Mutations in a minibinder designed against arginine decarboxylase

The target is arginine decarboxylase from the DPANN group, possibly a single domain of it.

Target sequence: MKSIITYGIGYGKSREMAEINAQLDARVDKIKIKKLEKLEIPRCELVESKKELEKLKGDFSGIVLQNCAKSDVFSCLAFGVTEDKVFIGKGKAAGKKAEEQAIYEAKKAAGDKLESLQQILAEAPYKKDQYGCAIVALILV

Starting binder sequence: GYEFVDEKIATKKLKSGEELTLTLKLYQDKDDPSKVLILIFNSKGKELDKAVLNVSSEADMYSFFESVAEMVINAYADMQN

Structure prediction before any mutation:
Amino acid sequence: MKSIITYGIGYGKSREMAEINAQLDARVDKIKIKKLEKLEIPRCELVESKKELEKLKGDFSGIVLQNCAKSDVFSCLAFGVTEDKVFIGKGKAAGKKAEEQAIYEAKKAAGDKLESLQQILAEAPYKKDQYGCAIVALILV
Amino acid sequence: GYEFVDEKIATKKLKSGEELTLTLKLYQDKDDPSKVLILIFNSKGKELDKAVLNVSSEADMYSFFESVAEMVINAYADMQN
């Protein structure tokens, strides 16, 4: 099993357009992501590749985390890799705390079995009179 | 700078029974073919917003153009429903 991770940022005069632009930037516009019930998946390689995502169409299981507002926005996923599983942490806190939150959750879930840690962060700095959207995603293929 | 490539009209029937019509215009940067811009206009010709993306090929550009048109018309319909 391979997992693809990605990030995107986007801006718009409306929340909806900022979200669309973030999805285009992340290359998830042609796929539907069915939300995982648990923040854990079988051990797999995590590959950051927008190029591979451009080739995908249809329905996939995964995780999408996004934050959209007229402010600085951040989204982060962290991946605590163990021998048999990858545990996933989420972060949407303000600023760098989003990354710290995601990392904390992934480390806590993996516990003493943690072998390595990987993360992906999206940050969209505020632009005057625009919504910014920060999206991070994991797609199981 | 951006040069005009193509345009399309997207329509969707609202819950009110009225028809929402948007015109989308596709542009590509003259000096960087990976840079693409899609401008969105209402039926009165007012620019509403834009989509900005990078593409890897001409086929990819047209594929995104179709995808963006569908996403945009659905989003604007949802805002008005």

All structures and effects on binding described here come from computation, not from experiment.

The first design carries M71I, and its predicted binding is greatly reduced relative to the starting binder. M71, on the binder's helix, lies against target I20, Q23 and D29, whereas the isoleucine variant cannot be placed on the target with confidence. Methionine is long and flexible, and a shorter, β-branched side chain may be unable to follow the same surface. The starting binder remains the best design so far.

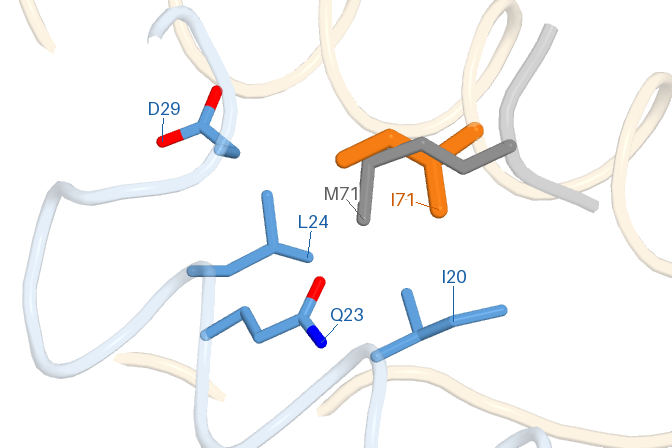
Close-up of binder M71I with target I20, Q23, L24 and D29, showing the old side chain in gray, the new one in orange and target residues in blue. Throughout, dashed lines are the polar contacts of just the one model drawn; only those that persist from model to model count as bonds in the text.

K50L and M71N together come out far behind in the prediction. K50, on the binder's fourth strand, hydrogen-bonds to target N21 through its backbone, which leucine could in principle also do. Asparagine at 71 is short and polar, a poor substitute for methionine against target I20. The pose becomes uncertain, and the effects of the two mutations cannot be separated.

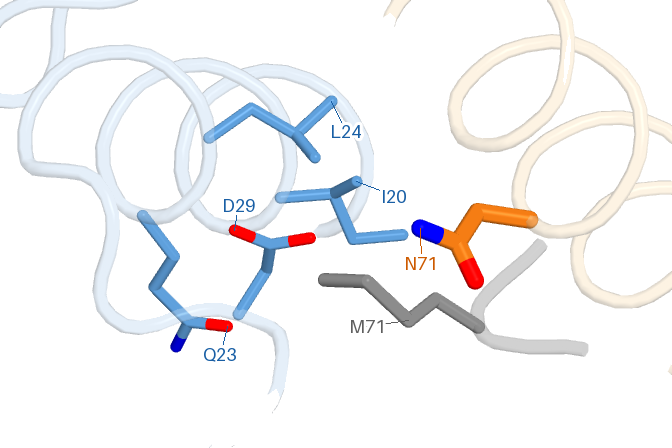
Binder M71N with target I20, Q23, L24 and D29.

The pair N54D and M71S is predicted to be strongly deleterious. Binder N54 makes a backbone hydrogen bond to target R27, and no reliable pose shows what aspartate does in its place. Serine removes most of the side chain at 71. Either mutation could be responsible, although every replacement of M71 gives up the reach of methionine, and every design containing one falls far behind.

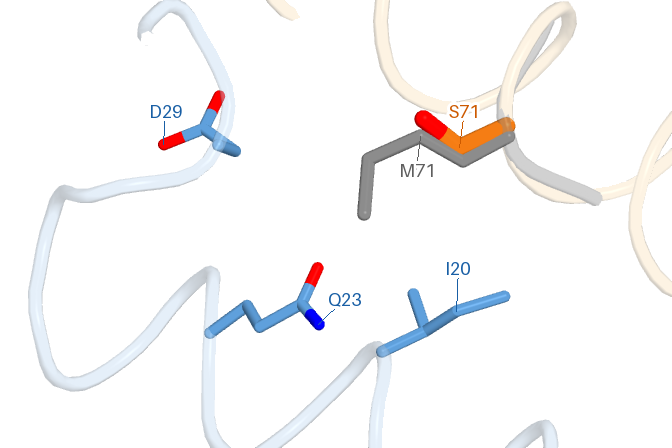
Binder M71S, laid onto the earlier design's pose, with target I20, Q23 and D29.

With L48V, predicted binding is sharply reduced. L48, on the fourth strand, only grazes target K13, yet the valine variant has no dependable placement on the target. So marginal a contact does not explain a loss of this size.

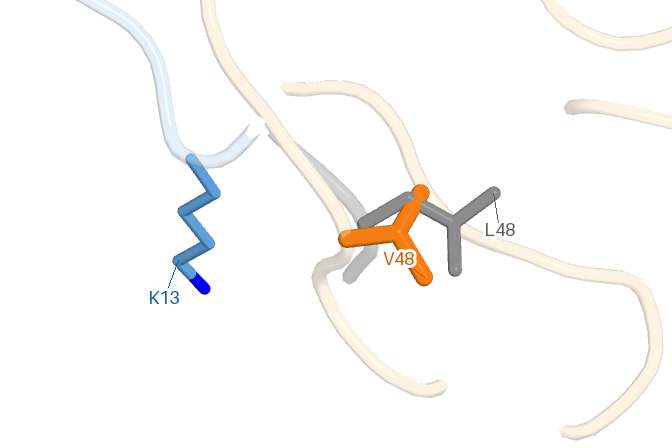
Binder L48V with target K13.

E47L comes out far behind the starting binder in the prediction, and its pose is unresolved. E47 sits in a binder loop at the very edge of contact with target K13. Leucine removes a negative charge near that lysine and puts a hydrophobic group in a probably exposed position. Either might matter, but the contacts establish no cause.

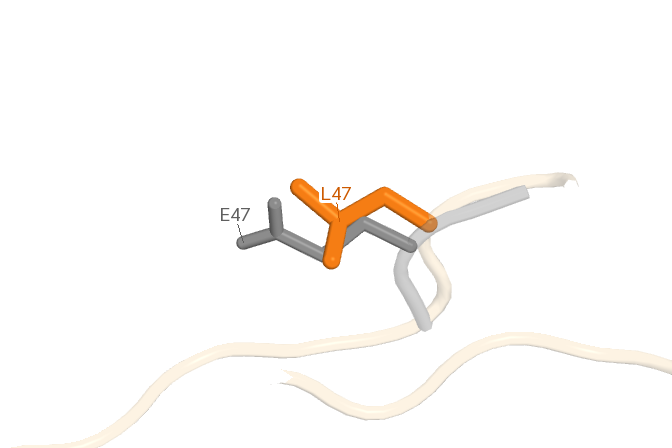
Binder E47L, laid onto the earlier design's pose, with no target residue close enough to be drawn.

The conservative mutation I40L is predicted to be highly deleterious. I40, on the binder's third strand, rests against target M17, as do binder D49, V72 and Y76. With leucine, the complex is no longer modelled confidently. The two side chains are equally large and similarly hydrophobic, so the difference probably lies in shape: isoleucine's β-branch suits a strand and may fit M17 more closely.

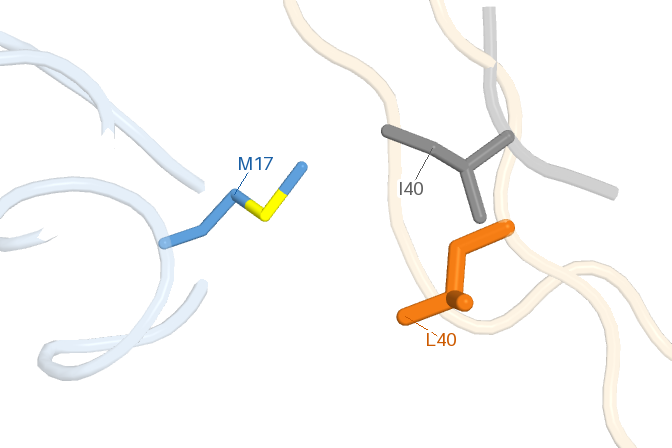
Binder I40L with target M17.

For D49Q, predicted binding is reduced by a wide margin. D49, on the fourth strand, nestles against target G12, K13 and M17 and hydrogen-bonds to the backbone of K13. Glutamine is longer and uncharged, and the variant lacks a trustworthy pose. A short carboxylate may be particularly well placed to meet the backbone of this target loop.

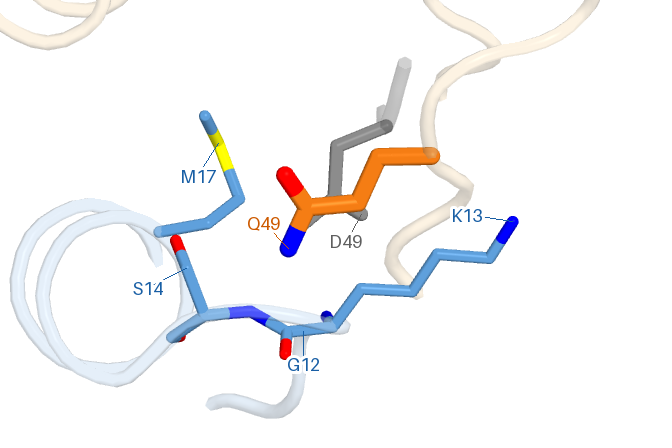
Binder D49Q with target G12, K13, S14 and M17.

A75E also comes out far behind in the prediction. A75, on the binder's helix, sits against target E16. Glutamate would bring both extra bulk and a like charge to that residue. Either could be unfavorable, though the variant's placement is too uncertain to tell which.

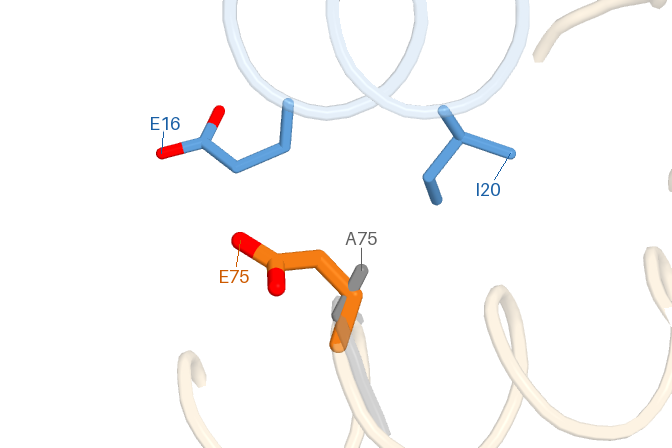
Binder A75E with target E16 and I20.

Y76M is predicted to be strongly deleterious. Y76 is one of the helix residues that cover target M17, and no convincing complex emerges once it becomes methionine. The replacement is still hydrophobic, which suggests that the broad, rigid ring matters. Aromatic rings are often good partners for a methionine side chain.

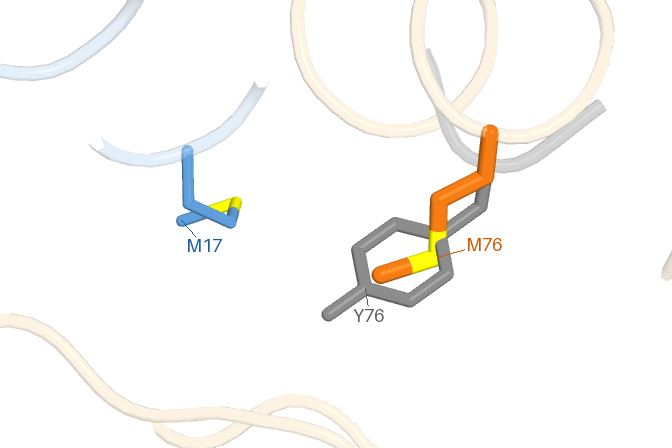
Binder Y76M with target M17.

With L48A, predicted binding is reduced, though less severely than with L48V. The faint contact between L48 and target K13 again gives way to an uncertain pose. Both replacements are smaller than leucine, so L48 may help support the binder's own structure, but the contacts do not explain why alanine fares less badly than valine.

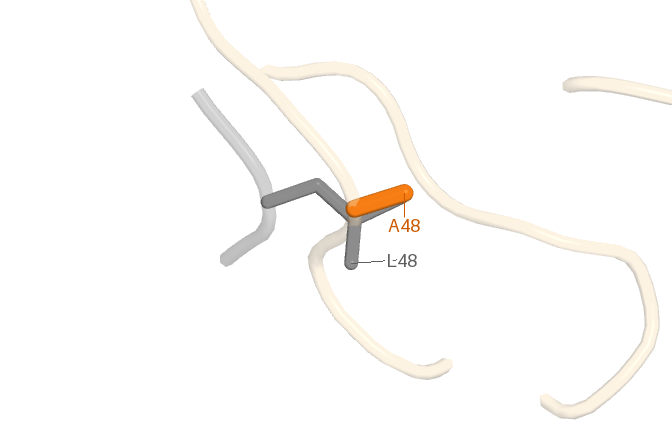
Binder L48A, with no target residue close enough to be drawn.

I40V combined with D49A comes out far behind in the prediction, without a reliable pose. Both mutations shorten binder side chains that touch target M17, and alanine also removes the carboxylate beside the target's K13 loop. The loss cannot be assigned to either alone, but it agrees with the sensitivity of both positions in I40L and D49Q.

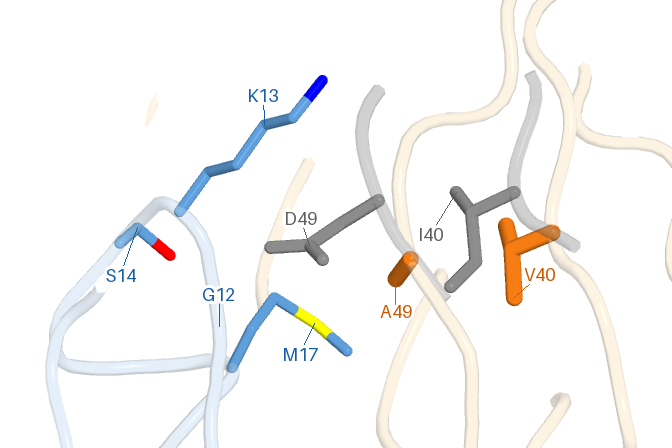
Binder D49A and I40V with target G12, K13, S14 and M17.

D78N greatly reduces predicted binding. D78 lies near the end of the binder's helix and has no consistent contact with the target, yet exchanging its carboxylate for an amide leaves the placement of the binder in doubt. The contacts offer no explanation.

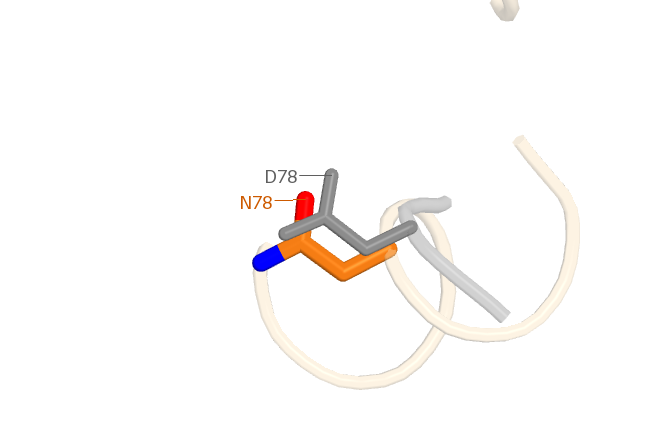
Binder D78N, laid onto the earlier design's pose, with no target residue close enough to be drawn.

A75Q is predicted to be highly deleterious and, like A75E, yields no well-defined complex. Glutamine is about as large as glutamate but neutral, so repulsion from target E16 cannot account for both results. More likely, the binder's helix approaches E16 too closely to leave room for a long side chain. The starting binder is still the best design so far.

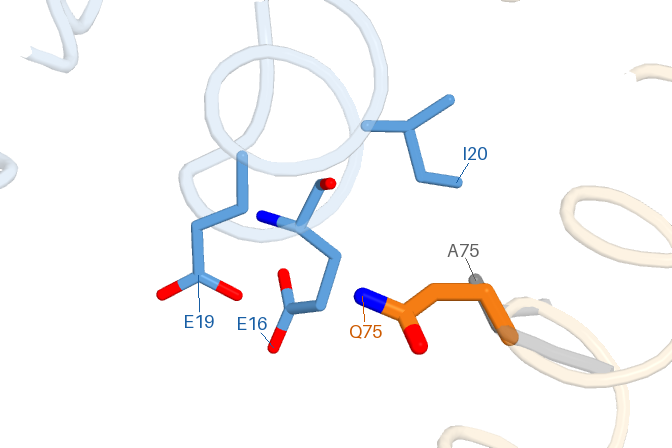
Binder A75Q with target E16, E19 and I20.

With N54S, predicted binding is improved. The backbone hydrogen bond from binder position 54 to target R27 gives way to a glancing contact, while binder M79, at the far end of the interface, gains a contact with target S14. The smaller side chain may let the binder settle a little differently, although the local contacts do not explain the gain. N54S is carried forward, and this becomes the best design so far.

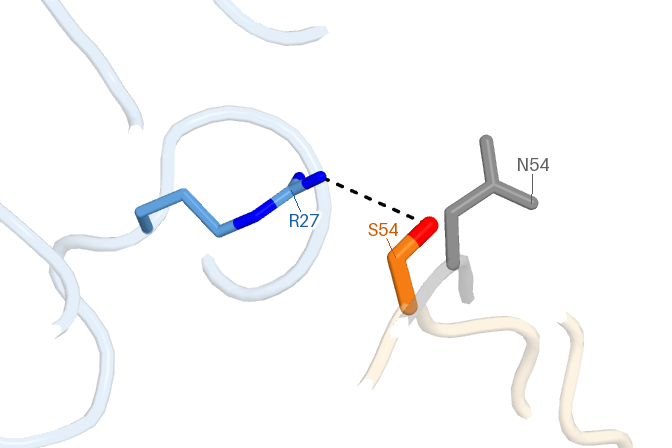
Binder N54S with target R27.

Adding F64R comes out ahead of N54S alone in the prediction. In the preceding design, F64 on the binder's helix leans against target L24 and K30. Arginine instead forms a salt bridge with target D29 and a hydrogen bond to the backbone of L24. It also lies close to the like charge of target R27, but the new polar interactions appear to outweigh this. A long, charged side chain plausibly suits the spot where the target's helix gives way to a charged loop. The best design so far now carries N54S and F64R.

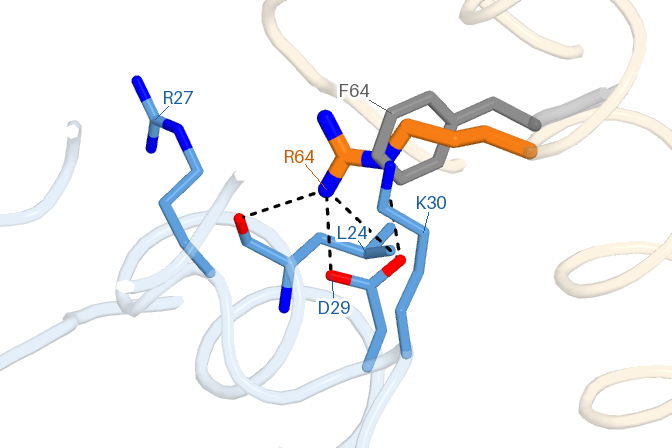
Binder F64R with target L24, R27, D29 and K30.

On this background, V68L is predicted to be deleterious. The binder's helix contacts target L24 through position 68 whether it holds valine or leucine. The larger side chain gains no new partner and may crowd a space that valine already fills, though the contacts show no specific defect. V68 is retained.

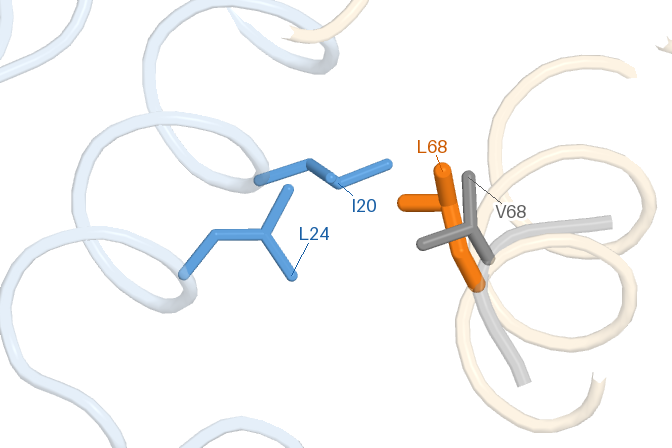
Binder V68L with target I20 and L24.

K25R and A51S together improve predicted binding over the best design so far. Position 25, on the binder's second strand, has no lasting target contact as either lysine or arginine. A51, on the fourth strand, only brushes target M17, N21 and L24, whereas S51 hydrogen-bonds to N21. Elsewhere, binder S56 gains a hydrogen bond to target E54, and binder D60 gains a salt bridge with target R27 while coming near the like charge of E54. The backbone hydrogen bond from binder V52 to target N21 is lost, as are the contacts of binder L53 with target L24 and binder M79 with target S14. The serine hydroxyl is the more obvious contributor, but neither mutation is tested alone. Both are carried forward in the new best design so far.

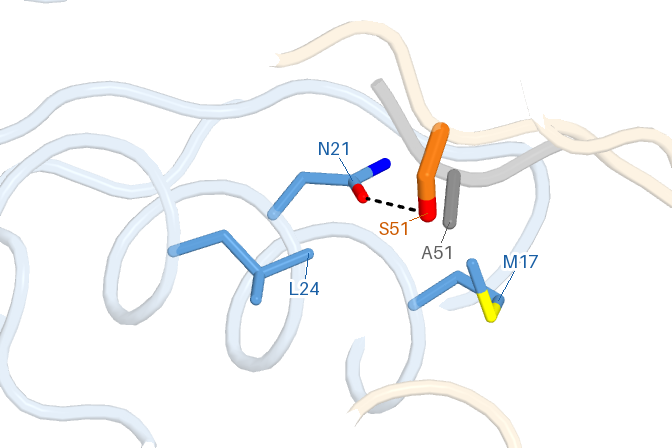
Binder A51S with target M17, N21 and L24.

I40R with Y76V comes out far behind that design in the prediction. R40 still lies against target M17, but V76 scarcely reaches it, and binder V72 loses its contact with M17 as well. Binder D49 leaves target G12, and binder M71 trades target L24 for Q23. Introducing a charge and removing a ring probably weaken the hydrophobic enclosure of M17, although their shares cannot be separated. Neither mutation is kept.

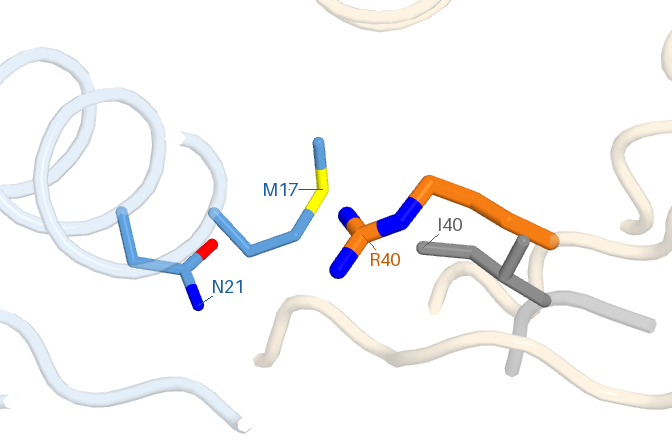
Binder I40R with target M17 and N21.

The best design overall carries K25R, A51S, N54S and F64R. It comes out far ahead of the starting binder in the prediction, and its interface is modelled with confidence.

Final binder sequence: GYEFVDEKIATKKLKSGEELTLTLRLYQDKDDPSKVLILIFNSKGKELDKSVLSVSSEADMYSRFESVAEMVINAYADMQN

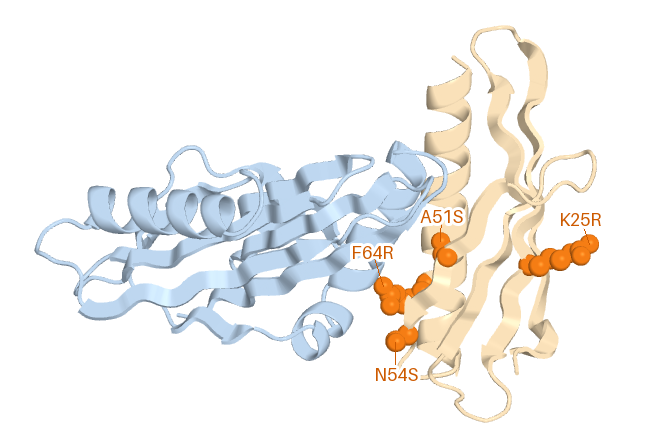
The whole final complex, with the target in pale blue, the binder in pale orange and the side chains that differ from the start as orange spheres.

Against this target, the predictions favor a closely fitted, largely hydrophobic surface over the helix bearing M17, I20 and L24. Target M17 is best served by β-branched I40 and aromatic Y76 on the binder, with V72 alongside. Target I20 and L24 are covered by the long, flexible M71, and L24 also by the compact V68. Facing target E16, beside binder M79, position 75 is best kept as small as alanine. The target's G12 and K13 loop favors the short, acidic binder D49.

The rest of the favored interface is mostly polar. Target N21 hydrogen-bonds to the backbone of binder K50 and to S51. Serine is preferred to asparagine at binder position 54, whose backbone again bonds to target R27 in the final complex. At binder position 64, arginine is preferred to phenylalanine and reaches target D29 and the L24 backbone. Binder D60 pairs with target R27 and K30, while binder S63 and S56 hydrogen-bond to target K30 and E54, respectively, although these three binder positions are untested.

The predictions argue against shortening M71, enlarging V68 or A75, and replacing I40, D49 or Y76, even with similar residues. They also disfavor the mutations tried at binder E47, L48 and D78, so little or no target contact does not make a position safe to change. The predicted gains come from designs that adjust the polar side of the interface and leave the residues enclosing target M17 in place.